The target was tubulin-specific chaperone A from flowering plants (Mesangiospermae).

Target sequence: MATLRNLKIKMSTCKRIVKELRSYEKDVEKEAAKTADMKEKGADPYDLKQQENVLAESRMMVPDCHKRLEAALADLKATLIGEAESTIAEVEAVVKPTEE

Starting antibody Fv, numbered sequentially along each chain (H: heavy, L: light; target residues unprefixed): VH: EVQLQQSGPELVQPGASVKISCKTSGYNFAIYSIHWVKQSHGKSLEWIGGIGLSSGITSYKQSFKDKATLTVDKSSSTAYMELNSLTSEDSAVYYCATFGGGYWGQGTLVTVSA VL: DILLTQSPAILSVSPGERVSFSCRASQSVDDNLHWFQQRINGSPRLLIEYASDLQSGIPSRFSGSGSGTDFTLTINSVESEDIADYYCQQEDSRPYTFGSGTKLEIK

Modelled complex:
Amino acid sequence: MATLRNLKIKMSTCKRIVKELRSYEKDVEKEAAKTADMKEKGADPYDLKQQENVLAESRMMVPDCHKRLEAALADLKATLIGEAESTIAEVEAVVKPTEE
Amino acid sequence: EVQLQQSGPELVQPGASVKISCKTSGYNFAIYSIHWVKQSHGKSLEWIGGIGLSSGITSYKQSFKDKATLTVDKSSSTAYMELNSLTSEDSAVYYCATFGGGYWGQGTLVTVSA
Amino acid sequence: DILLTQSPAILSVSPGERVSFSCRASQSVDDNLHWFQQRINGSPRLLIEYASDLQSGIPSRFSGSGSGTDFTLTINSVESEDIADYYCQQEDSRPYTFGSGTKLEIK
Repeated sequence: MATLRNLKIKMSTCKRIVKELRSYEKDVEKEAAKTADMKEKGADPYDLKQQENVLAESRMMVPDCHKRLEAALADLKATLIGEAESTIAEVEAVVKPTEE
Repeated sequence: EVQLQQSGPELVQPGASVKISCKTSGYNFAIYSIHWVKQSHGKSLEWIGGIGLSSGITSYKQSFKDKATLTVDKSSSTAYMELNSLTSEDSAVYYCATFGGGYWGQGTLVTVSA
Repeated sequence: DILLTQSPAILSVSPGERVSFSCRASQSVDDNLHWFQQRINGSPRLLIEYASDLQSGIPSRFSGSGSGTDFTLTINSVESEDIADYYCQQEDSRPYTFGSGTKLEIK
């Protein structure tokens, strides 16, 4: 029960980070389009610089999110493997070969 | 379990600054980003910005970019939000939460007295 | 900015009744719409993520549906502990935004 709950939490965490990553990718597209529009319309240089900083900020979120996803996935895999190994050991202890 | 524990209420004068803490504990806090939300009395919730606990990378709602500063102390697993140049419009309850809203702090009341 | 319009502002129902909360987005947010409960003096609590995914520990009487621009939170049989404010939130594009909320009252 607690072990299954722990696995569900880790699975949910991975799924959330995937959704978060997709959100950041959308943000990069949006901010890049906004920056291009500002350049085309001859926006104030100060406003354009601020927008370029926003775009750069958004772009840094993507590789950061990838790194977090890798960590969350590794943690999920380790937990799953540990549970499987524990169960196998328990079953093997019951399924002893018959001695001669 | 993830837990978010915020610092206590603040009563401050206009023009002052306040720094709110959000201490995280529990399952692998390094994989979370912390987002800050403002709730003024009788009003809905407003997203301020977020910060990655491991990376310190920030993002802000544009209207808060000159008002709020988000930082993190990795050694204590604590995120911070500093609000500057306070006015009565900044009086609110401020929450920290994980991305997606799965875990929330208890809130920090900030009251800016005239 | 994506505007989330919640209606009605107040729902007043009897215990055991079925109640539905509406959230309408000003543009498509796909399924990136979340529902929160906030009891008096409490922090928001996530009920439903991604339009329809019930959070662990939330009673099964809560459900969510919809996609794109029209979303519904439903409580099949309202209980007294459900007295709270209910908010929708979109995380499809920044700035992330919340609806104005619907207050649930029990007669």

Every structure and outcome here reflects a computed view of the interface, not a laboratory measurement.

## Variant 1: four loops

H:Y32K, H:S59D, H:Y103V and L:D92P came together. L:D92 had formed a salt bridge with K26, while the heavy-chain residues only brushed the target. The changes weakened the predicted association, so the starting design remained the current lead. No reliable pose emerged, leaving no contacts to explain why.

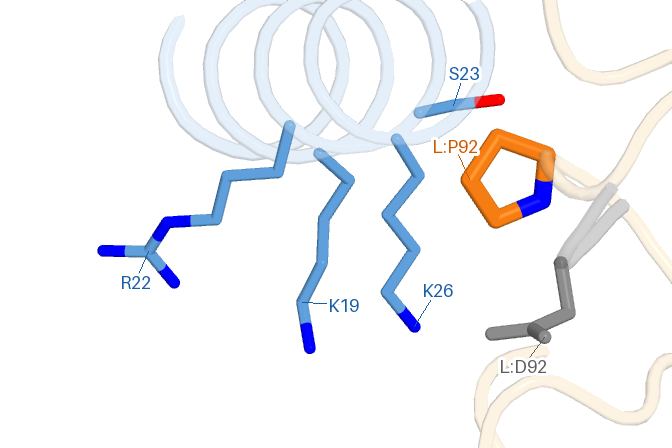
L:D92P overlaid on the earlier pose near K19, S23 and K26, with the old side chain gray, the new orange and target residues blue. In every panel, a dashed line is a polar contact in that particular model; the text counts only contacts that most of the models share.

## Variant 2: a CDR-H3 glycine

H:G102V replaced a glycine that grazed R16. The modelled interface was plausibly more stable, and this became the current lead. Both the valine and L:Y50 now packed against R16, probably outweighing a lost hydrogen bond between the L:E91 backbone and S23.

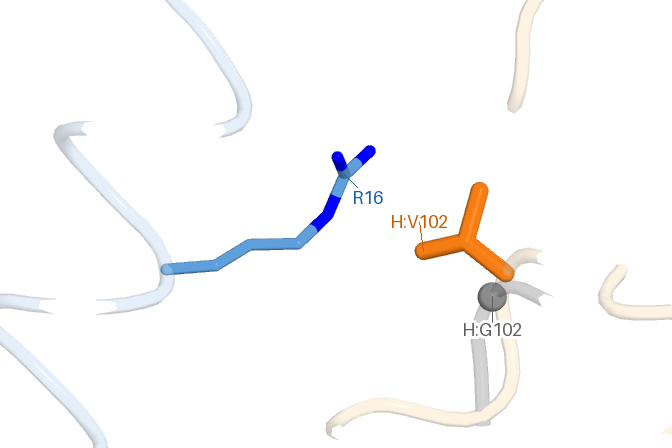
H:G102V beside R16.

## Variant 3: longer polar side chains

H:S33N and L:D30E altered a serine hydrogen-bonded to E20 and R68 and an aspartate paired with K26. Together they helped predicted binding and were carried forward. Those interactions survived, and H:N33 added packing on R68, although L:Y96 lost its bond to S23. The packing may explain the gain, but neither change was tested alone.

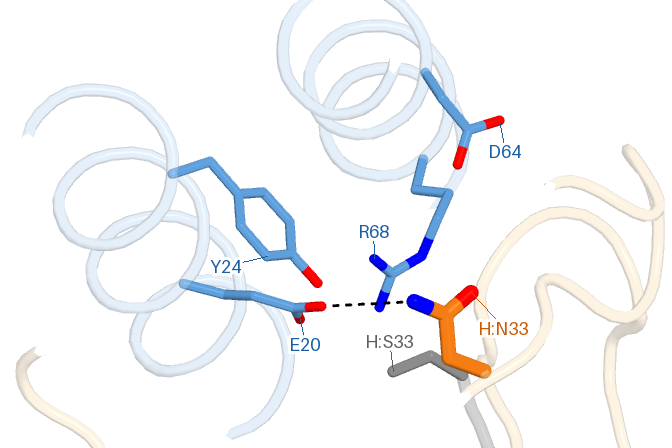
H:S33N among E20, Y24, D64 and R68.

## Variant 4: two histidines

H:N33H replaced that asparagine between E20 and R68, and L:E91H a glutamate skimming S23. Estimated affinity fell far below the current lead's. H:H33 packed on Y24, M61 and R68 and hydrogen-bonded to Y24, but no longer to E20 or R68. The H:K65 salt bridge to E57 also disappeared. Extra packing apparently could not replace these polar links.

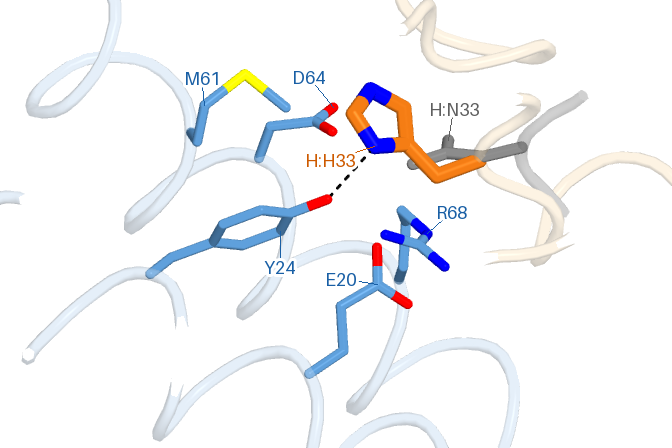
H:N33H among E20, Y24, M61 and R68.

## Variant 5: isoleucine to threonine

H:I31T changed a residue that lay against A71, A72 and D75, its backbone bonded to R68. In the model, the binder appeared to hold less tightly. Threonine kept the backbone bond but lost the packing, presumably being too short and polar for the alanine patch.

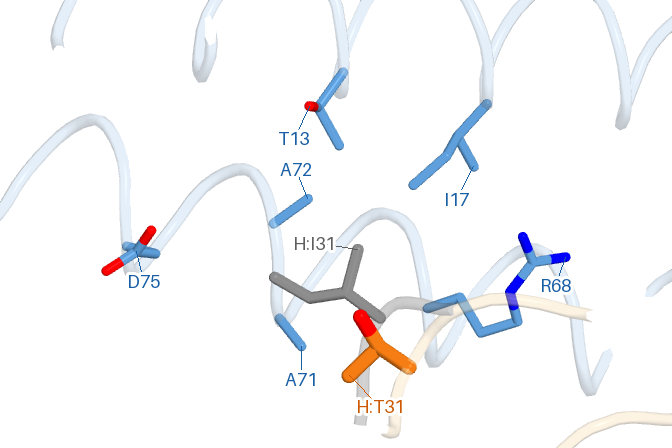
H:I31T near R68, A71, A72 and D75.

## Variant 6: light-chain loops

This variant combined L:D31T, L:N32T, L:S93D and L:R94A. L:D31 had paired with K19; L:R94 had paired with D27, packed on Y24 and made backbone bonds to D27 and K30. The predicted association weakened greatly. Both salt bridges vanished, and L:D93, though bridging to K30, sat near the like-charged D27. Lost attraction and new repulsion probably both contributed.

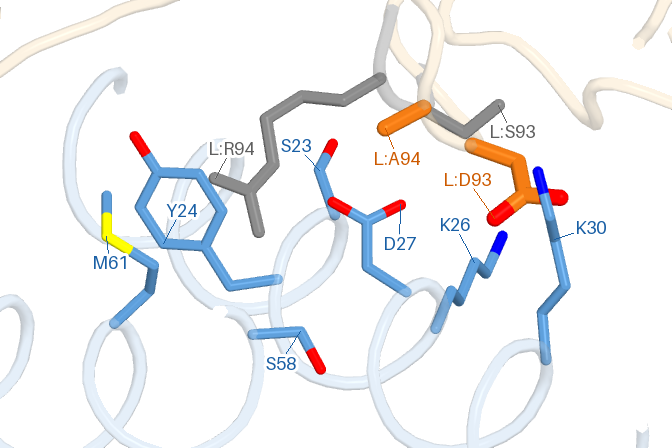
L:R94A and L:S93D near Y24, D27 and K30.

## Variant 7: phenylalanine to glycine

H:F99G removed a ring resting on R16. The computed interface was plausibly as stable as before, and the current lead stayed. Glycine scarcely reached R16 or E20, and the H:K65 bridge was lost, but new packing of H:Y32 on T13 may have compensated.

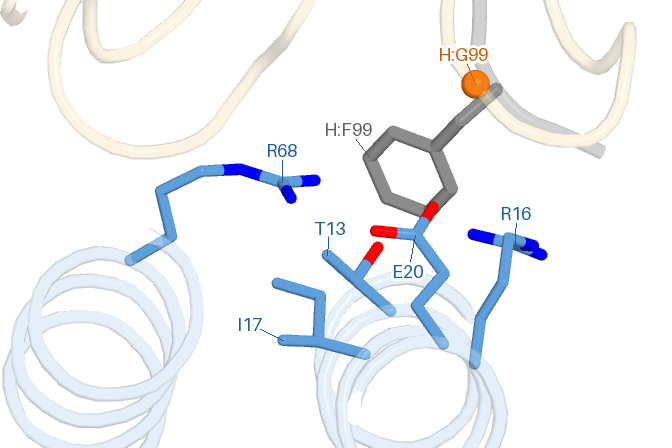
H:F99G near T13, R16 and E20.

## Variant 8: charges in CDR-H2

H:Y32N, H:I57D, H:S59K and L:N32A were introduced together. H:I57 had packed on M60 and D64, and H:S59 on M61. The set badly hurt predicted binding. H:K59 gained a salt bridge to E57, but H:D57 brought negative charge beside D64, a likely penalty, and H:V102 lost its R16 packing.

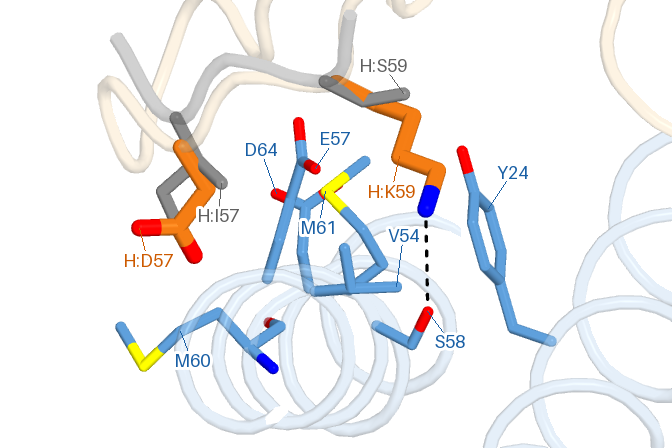
H:I57D and H:S59K near E57, M60, M61 and D64.

## Variant 9: two tyrosines

H:I31Y and L:R94Y replaced the isoleucine on the alanine patch and the arginine contacting Y24, D27 and K30. Affinity was estimated to be far lower than the current lead's. The binder adopted a different pose, with H:Y31 on D64 and L:Y94 on D47 and Q50, suggesting that at least one ring fitted poorly in the original site.

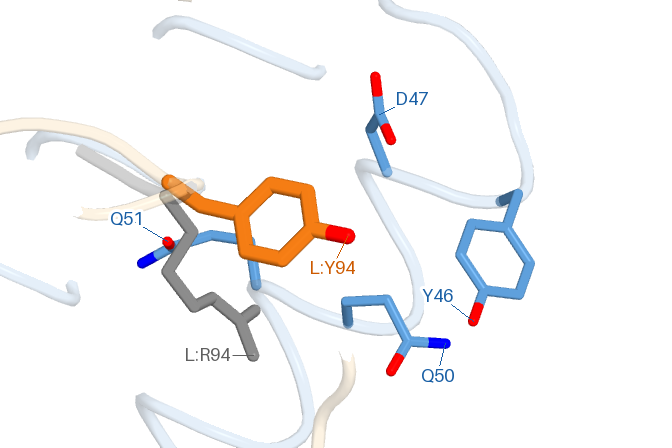
L:R94Y near D47 and Q50, with the old binder overlaid on the new pose.

## Variant 10: a CDR-H2 serine

H:S55H replaced a serine hydrogen-bonded to D64. The modelled binder appeared to bind less tightly. Histidine made only glancing contact with D64, and new contacts between H:Y32 and T13 did not make up the difference. A small hydroxyl probably met the carboxylate at a better distance.

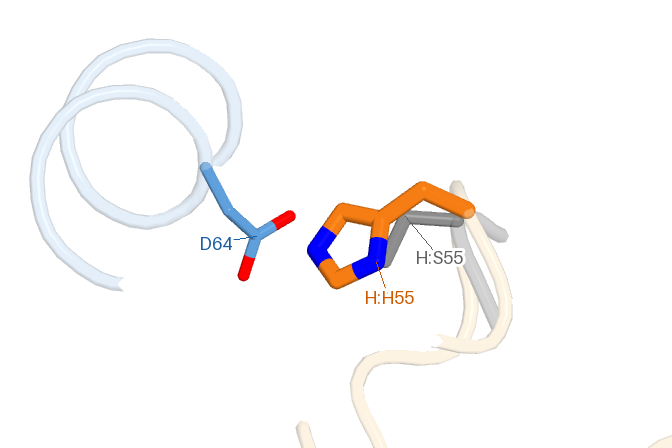
H:S55H beside D64.

## Variant 11: both isoleucine sites

The changes were H:N28D, H:I31L, H:I57G and L:R94H. H:N28 had grazed D75; the others had contacted the alanine patch, M60/D64 and Y24/D27/K30, respectively. The predicted association weakened. Leucine kept the alanines but not D75, glycine made no lasting contact, and histidine exchanged the D27 salt bridge for a hydrogen bond. Reduced heavy-chain packing was a plausible cause.

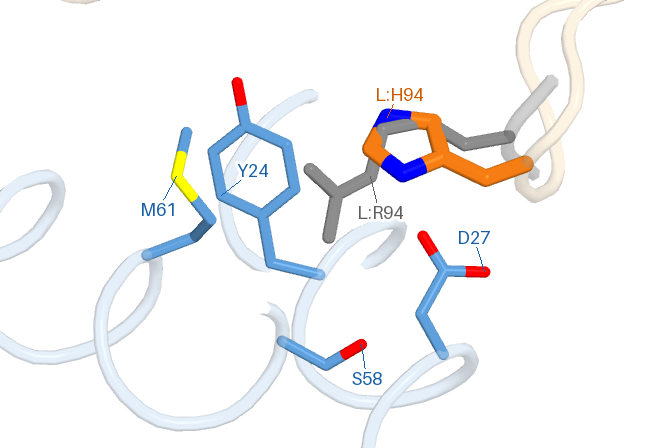
L:R94H near Y24, D27, S58 and M61.

## Variant 12: an added methyl

L:S93T enlarged a serine in light contact with S23 and D27. It was roughly neutral for predicted binding and was not kept. Threonine packed on K26, apparently adding little.

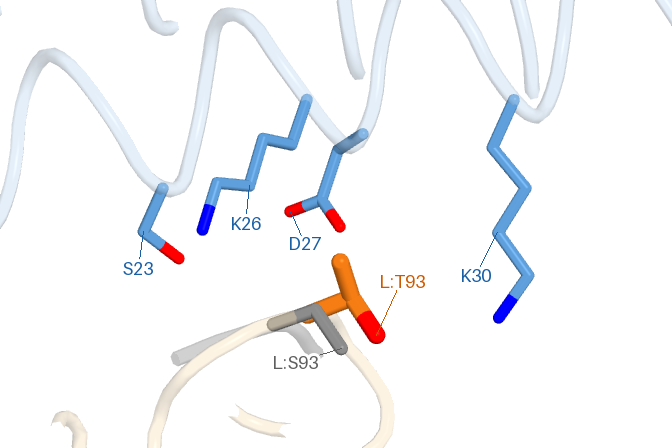
L:S93T near S23, K26, D27 and K30.

## Variant 13: leucines and amides

H:Y32L, H:N33Q, H:V102L and L:D31N altered, respectively, a marginal T13/R68 contact, the E20/R68 hydrogen bonds, the R16 packing and the K19 salt bridge. Estimated affinity was lower than the current lead's. Glutamine held R68 but lost E20, H:L102 hardly met R16, and L:N31 only hydrogen-bonded to K19. Several modest losses may have accumulated.

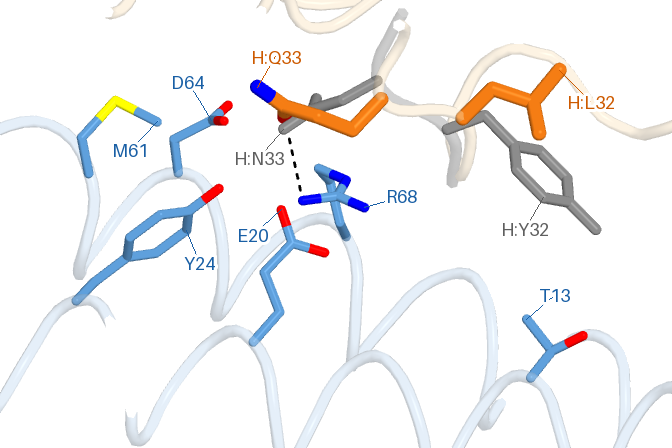
H:N33Q and H:Y32L near T13, E20 and R68.

## Variant 14: into the framework

H:S59T changed a serine against M61, and L:E49Y a framework glutamate paired with R16. Binding appeared looser in the prediction. Threonine retained M61, while tyrosine traded the salt bridge for packing. H:V102 came off R16, and H:N33 lost its E20 bond. Disruption around R16 seemed the likelier cause.

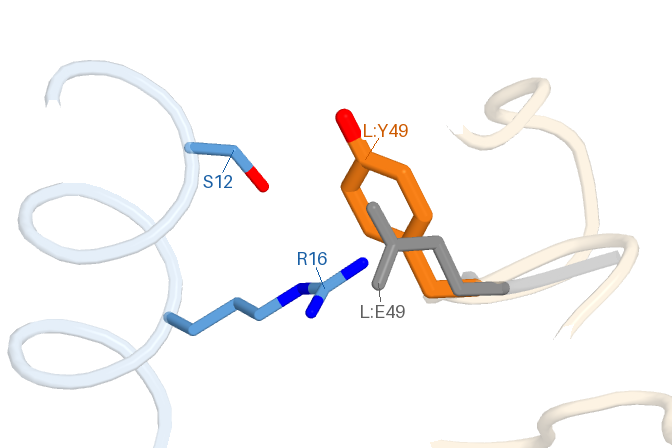
L:E49Y near S12 and R16.

## Variant 15: both CDR3 loops

This set comprised H:I57G, H:V102N, L:N32D and L:Y96L. H:I57 had covered M60 and D64, and H:V102 R16; both light-chain residues had made faint contacts. The predicted association weakened sharply. H:G57 and L:L96 had no persistent partners, and H:N102 hydrogen-bonded to R16 instead of packing. Losing nonpolar surface at several sites was probably costly.

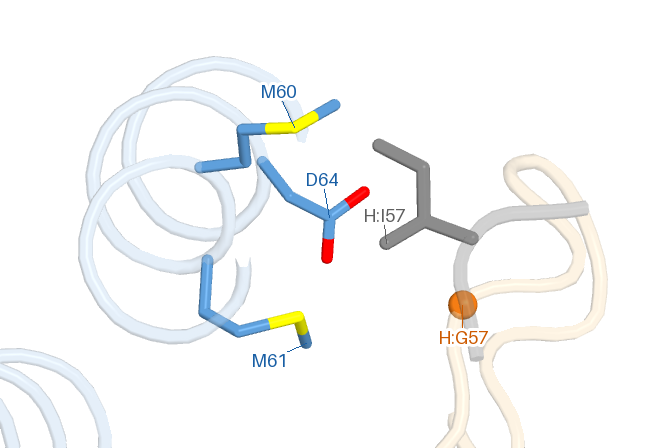
H:I57G near M60, M61 and D64.

## Variant 16: two phenylalanines

H:I31F, H:Y32R, L:S56F and L:S93T came together. H:I31 had occupied the alanine patch and L:S56 had hydrogen-bonded to R5; the other two were peripheral. The modelled interface was plausibly much less stable. The pose shifted, with L:F56 on R5 and I9 and H:F31 merely grazing R68. A ring at H:31 may again have been too bulky, though it was never tested alone.

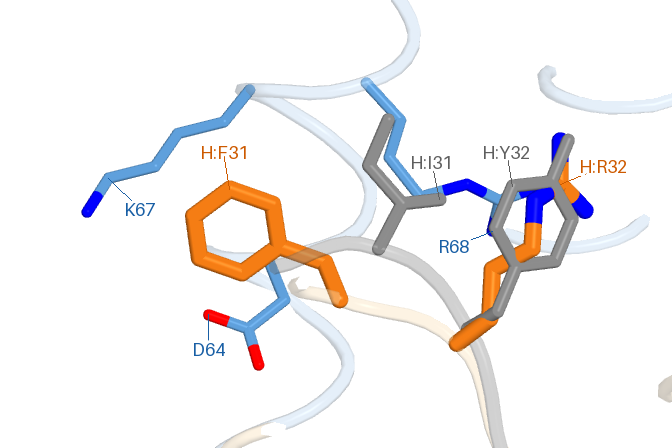
H:I31F and H:Y32R near D64, K67 and R68, with the old binder overlaid on the new pose.

## Variant 17: hydroxyls and a leucine

H:A30D, H:G52S, H:F99Y and L:R94L were combined. H:A30 had brushed R68 and A71, H:G52 had lacked a steady partner, H:F99 had rested on R16, and L:R94 had engaged Y24, D27 and K30. The changes helped predicted binding, and this became the current lead.

H:S52 hydrogen-bonded to D64, while H:Y99 kept R16, packed on E20 and bonded to its backbone. L:L94 gave up the salt bridge but packed on Y24 and D27 and kept the backbone bond to K30. H:D30 remained marginal. Elsewhere, H:N33 gained a bond to Y24 and L:Y96 regained S23. The added hydrogen bonds probably mattered, but no single change could be credited.

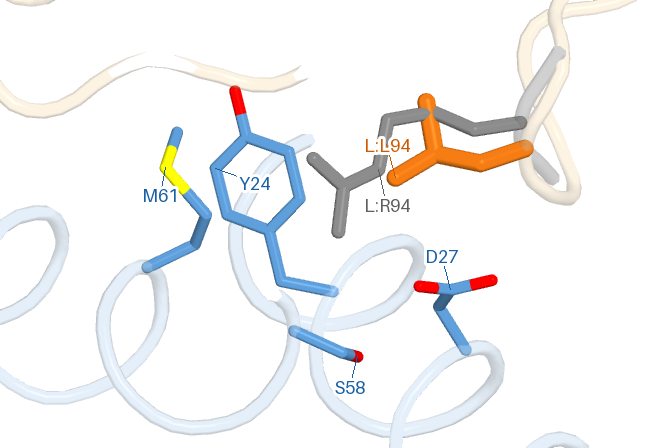
L:R94L near Y24, D27, S58 and M61.

## What the predictions favor

Variant 17 was the best design overall, predicted to bind far better than the start. It carried H:A30D, H:S33N, H:G52S, H:F99Y, H:G102V, L:D30E and L:R94L.

Final sequence: VH: EVQLQQSGPELVQPGASVKISCKTSGYNFDIYNIHWVKQSHGKSLEWIGGISLSSGITSYKQSFKDKATLTVDKSSSTAYMELNSLTSEDSAVYYCATYGGVYWGQGTLVTVSA VL: DILLTQSPAILSVSPGERVSFSCRASQSVEDNLHWFQQRINGSPRLLIEYASDLQSGIPSRFSGSGSGTDFTLTINSVESEDIADYYCQQEDSLPYTFGSGTKLEIK

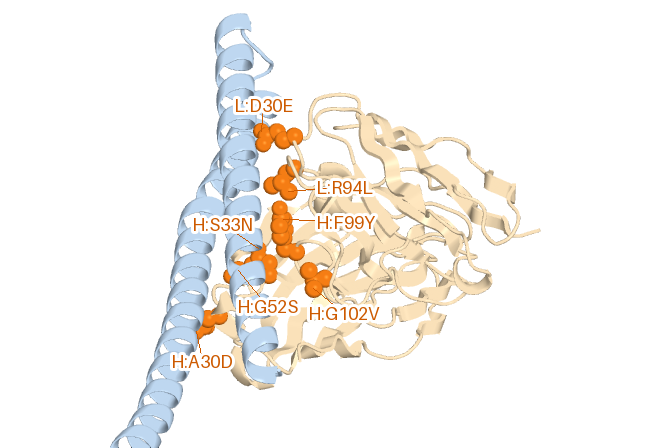
The final complex, with the target pale blue, the binder pale orange and side chains differing from the start as orange spheres.

The predictions favor branched aliphatic side chains at three sites: H:I31 on A71 and A72, H:I57 on M60 and M61, and H:V102 on R16. Single changes supported H:31 and H:102; the evidence for H:57 came from combinations. Nearby, they favor compact hydrogen-bonding groups, with H:N33 linking E20, Y24 and R68, and serines at H:52 and H:55 facing D64.

On the light chain, the favored pattern sets acids against the target's basic residues: L:E49 with R16, L:D31 with K19, and L:E30 and L:D92 with K26. Leucine at L:94 and tyrosine at H:99 suit the best combination, although neither position appears to demand one particular side chain.

The predictions argue against aromatic rings or a short polar residue at H:31, anything larger than asparagine at H:33, histidine at H:55, glycine or aspartate at H:57, and removing the light chain's paired acids. Added contacts seldom paid when they came at the expense of this packing and polar network.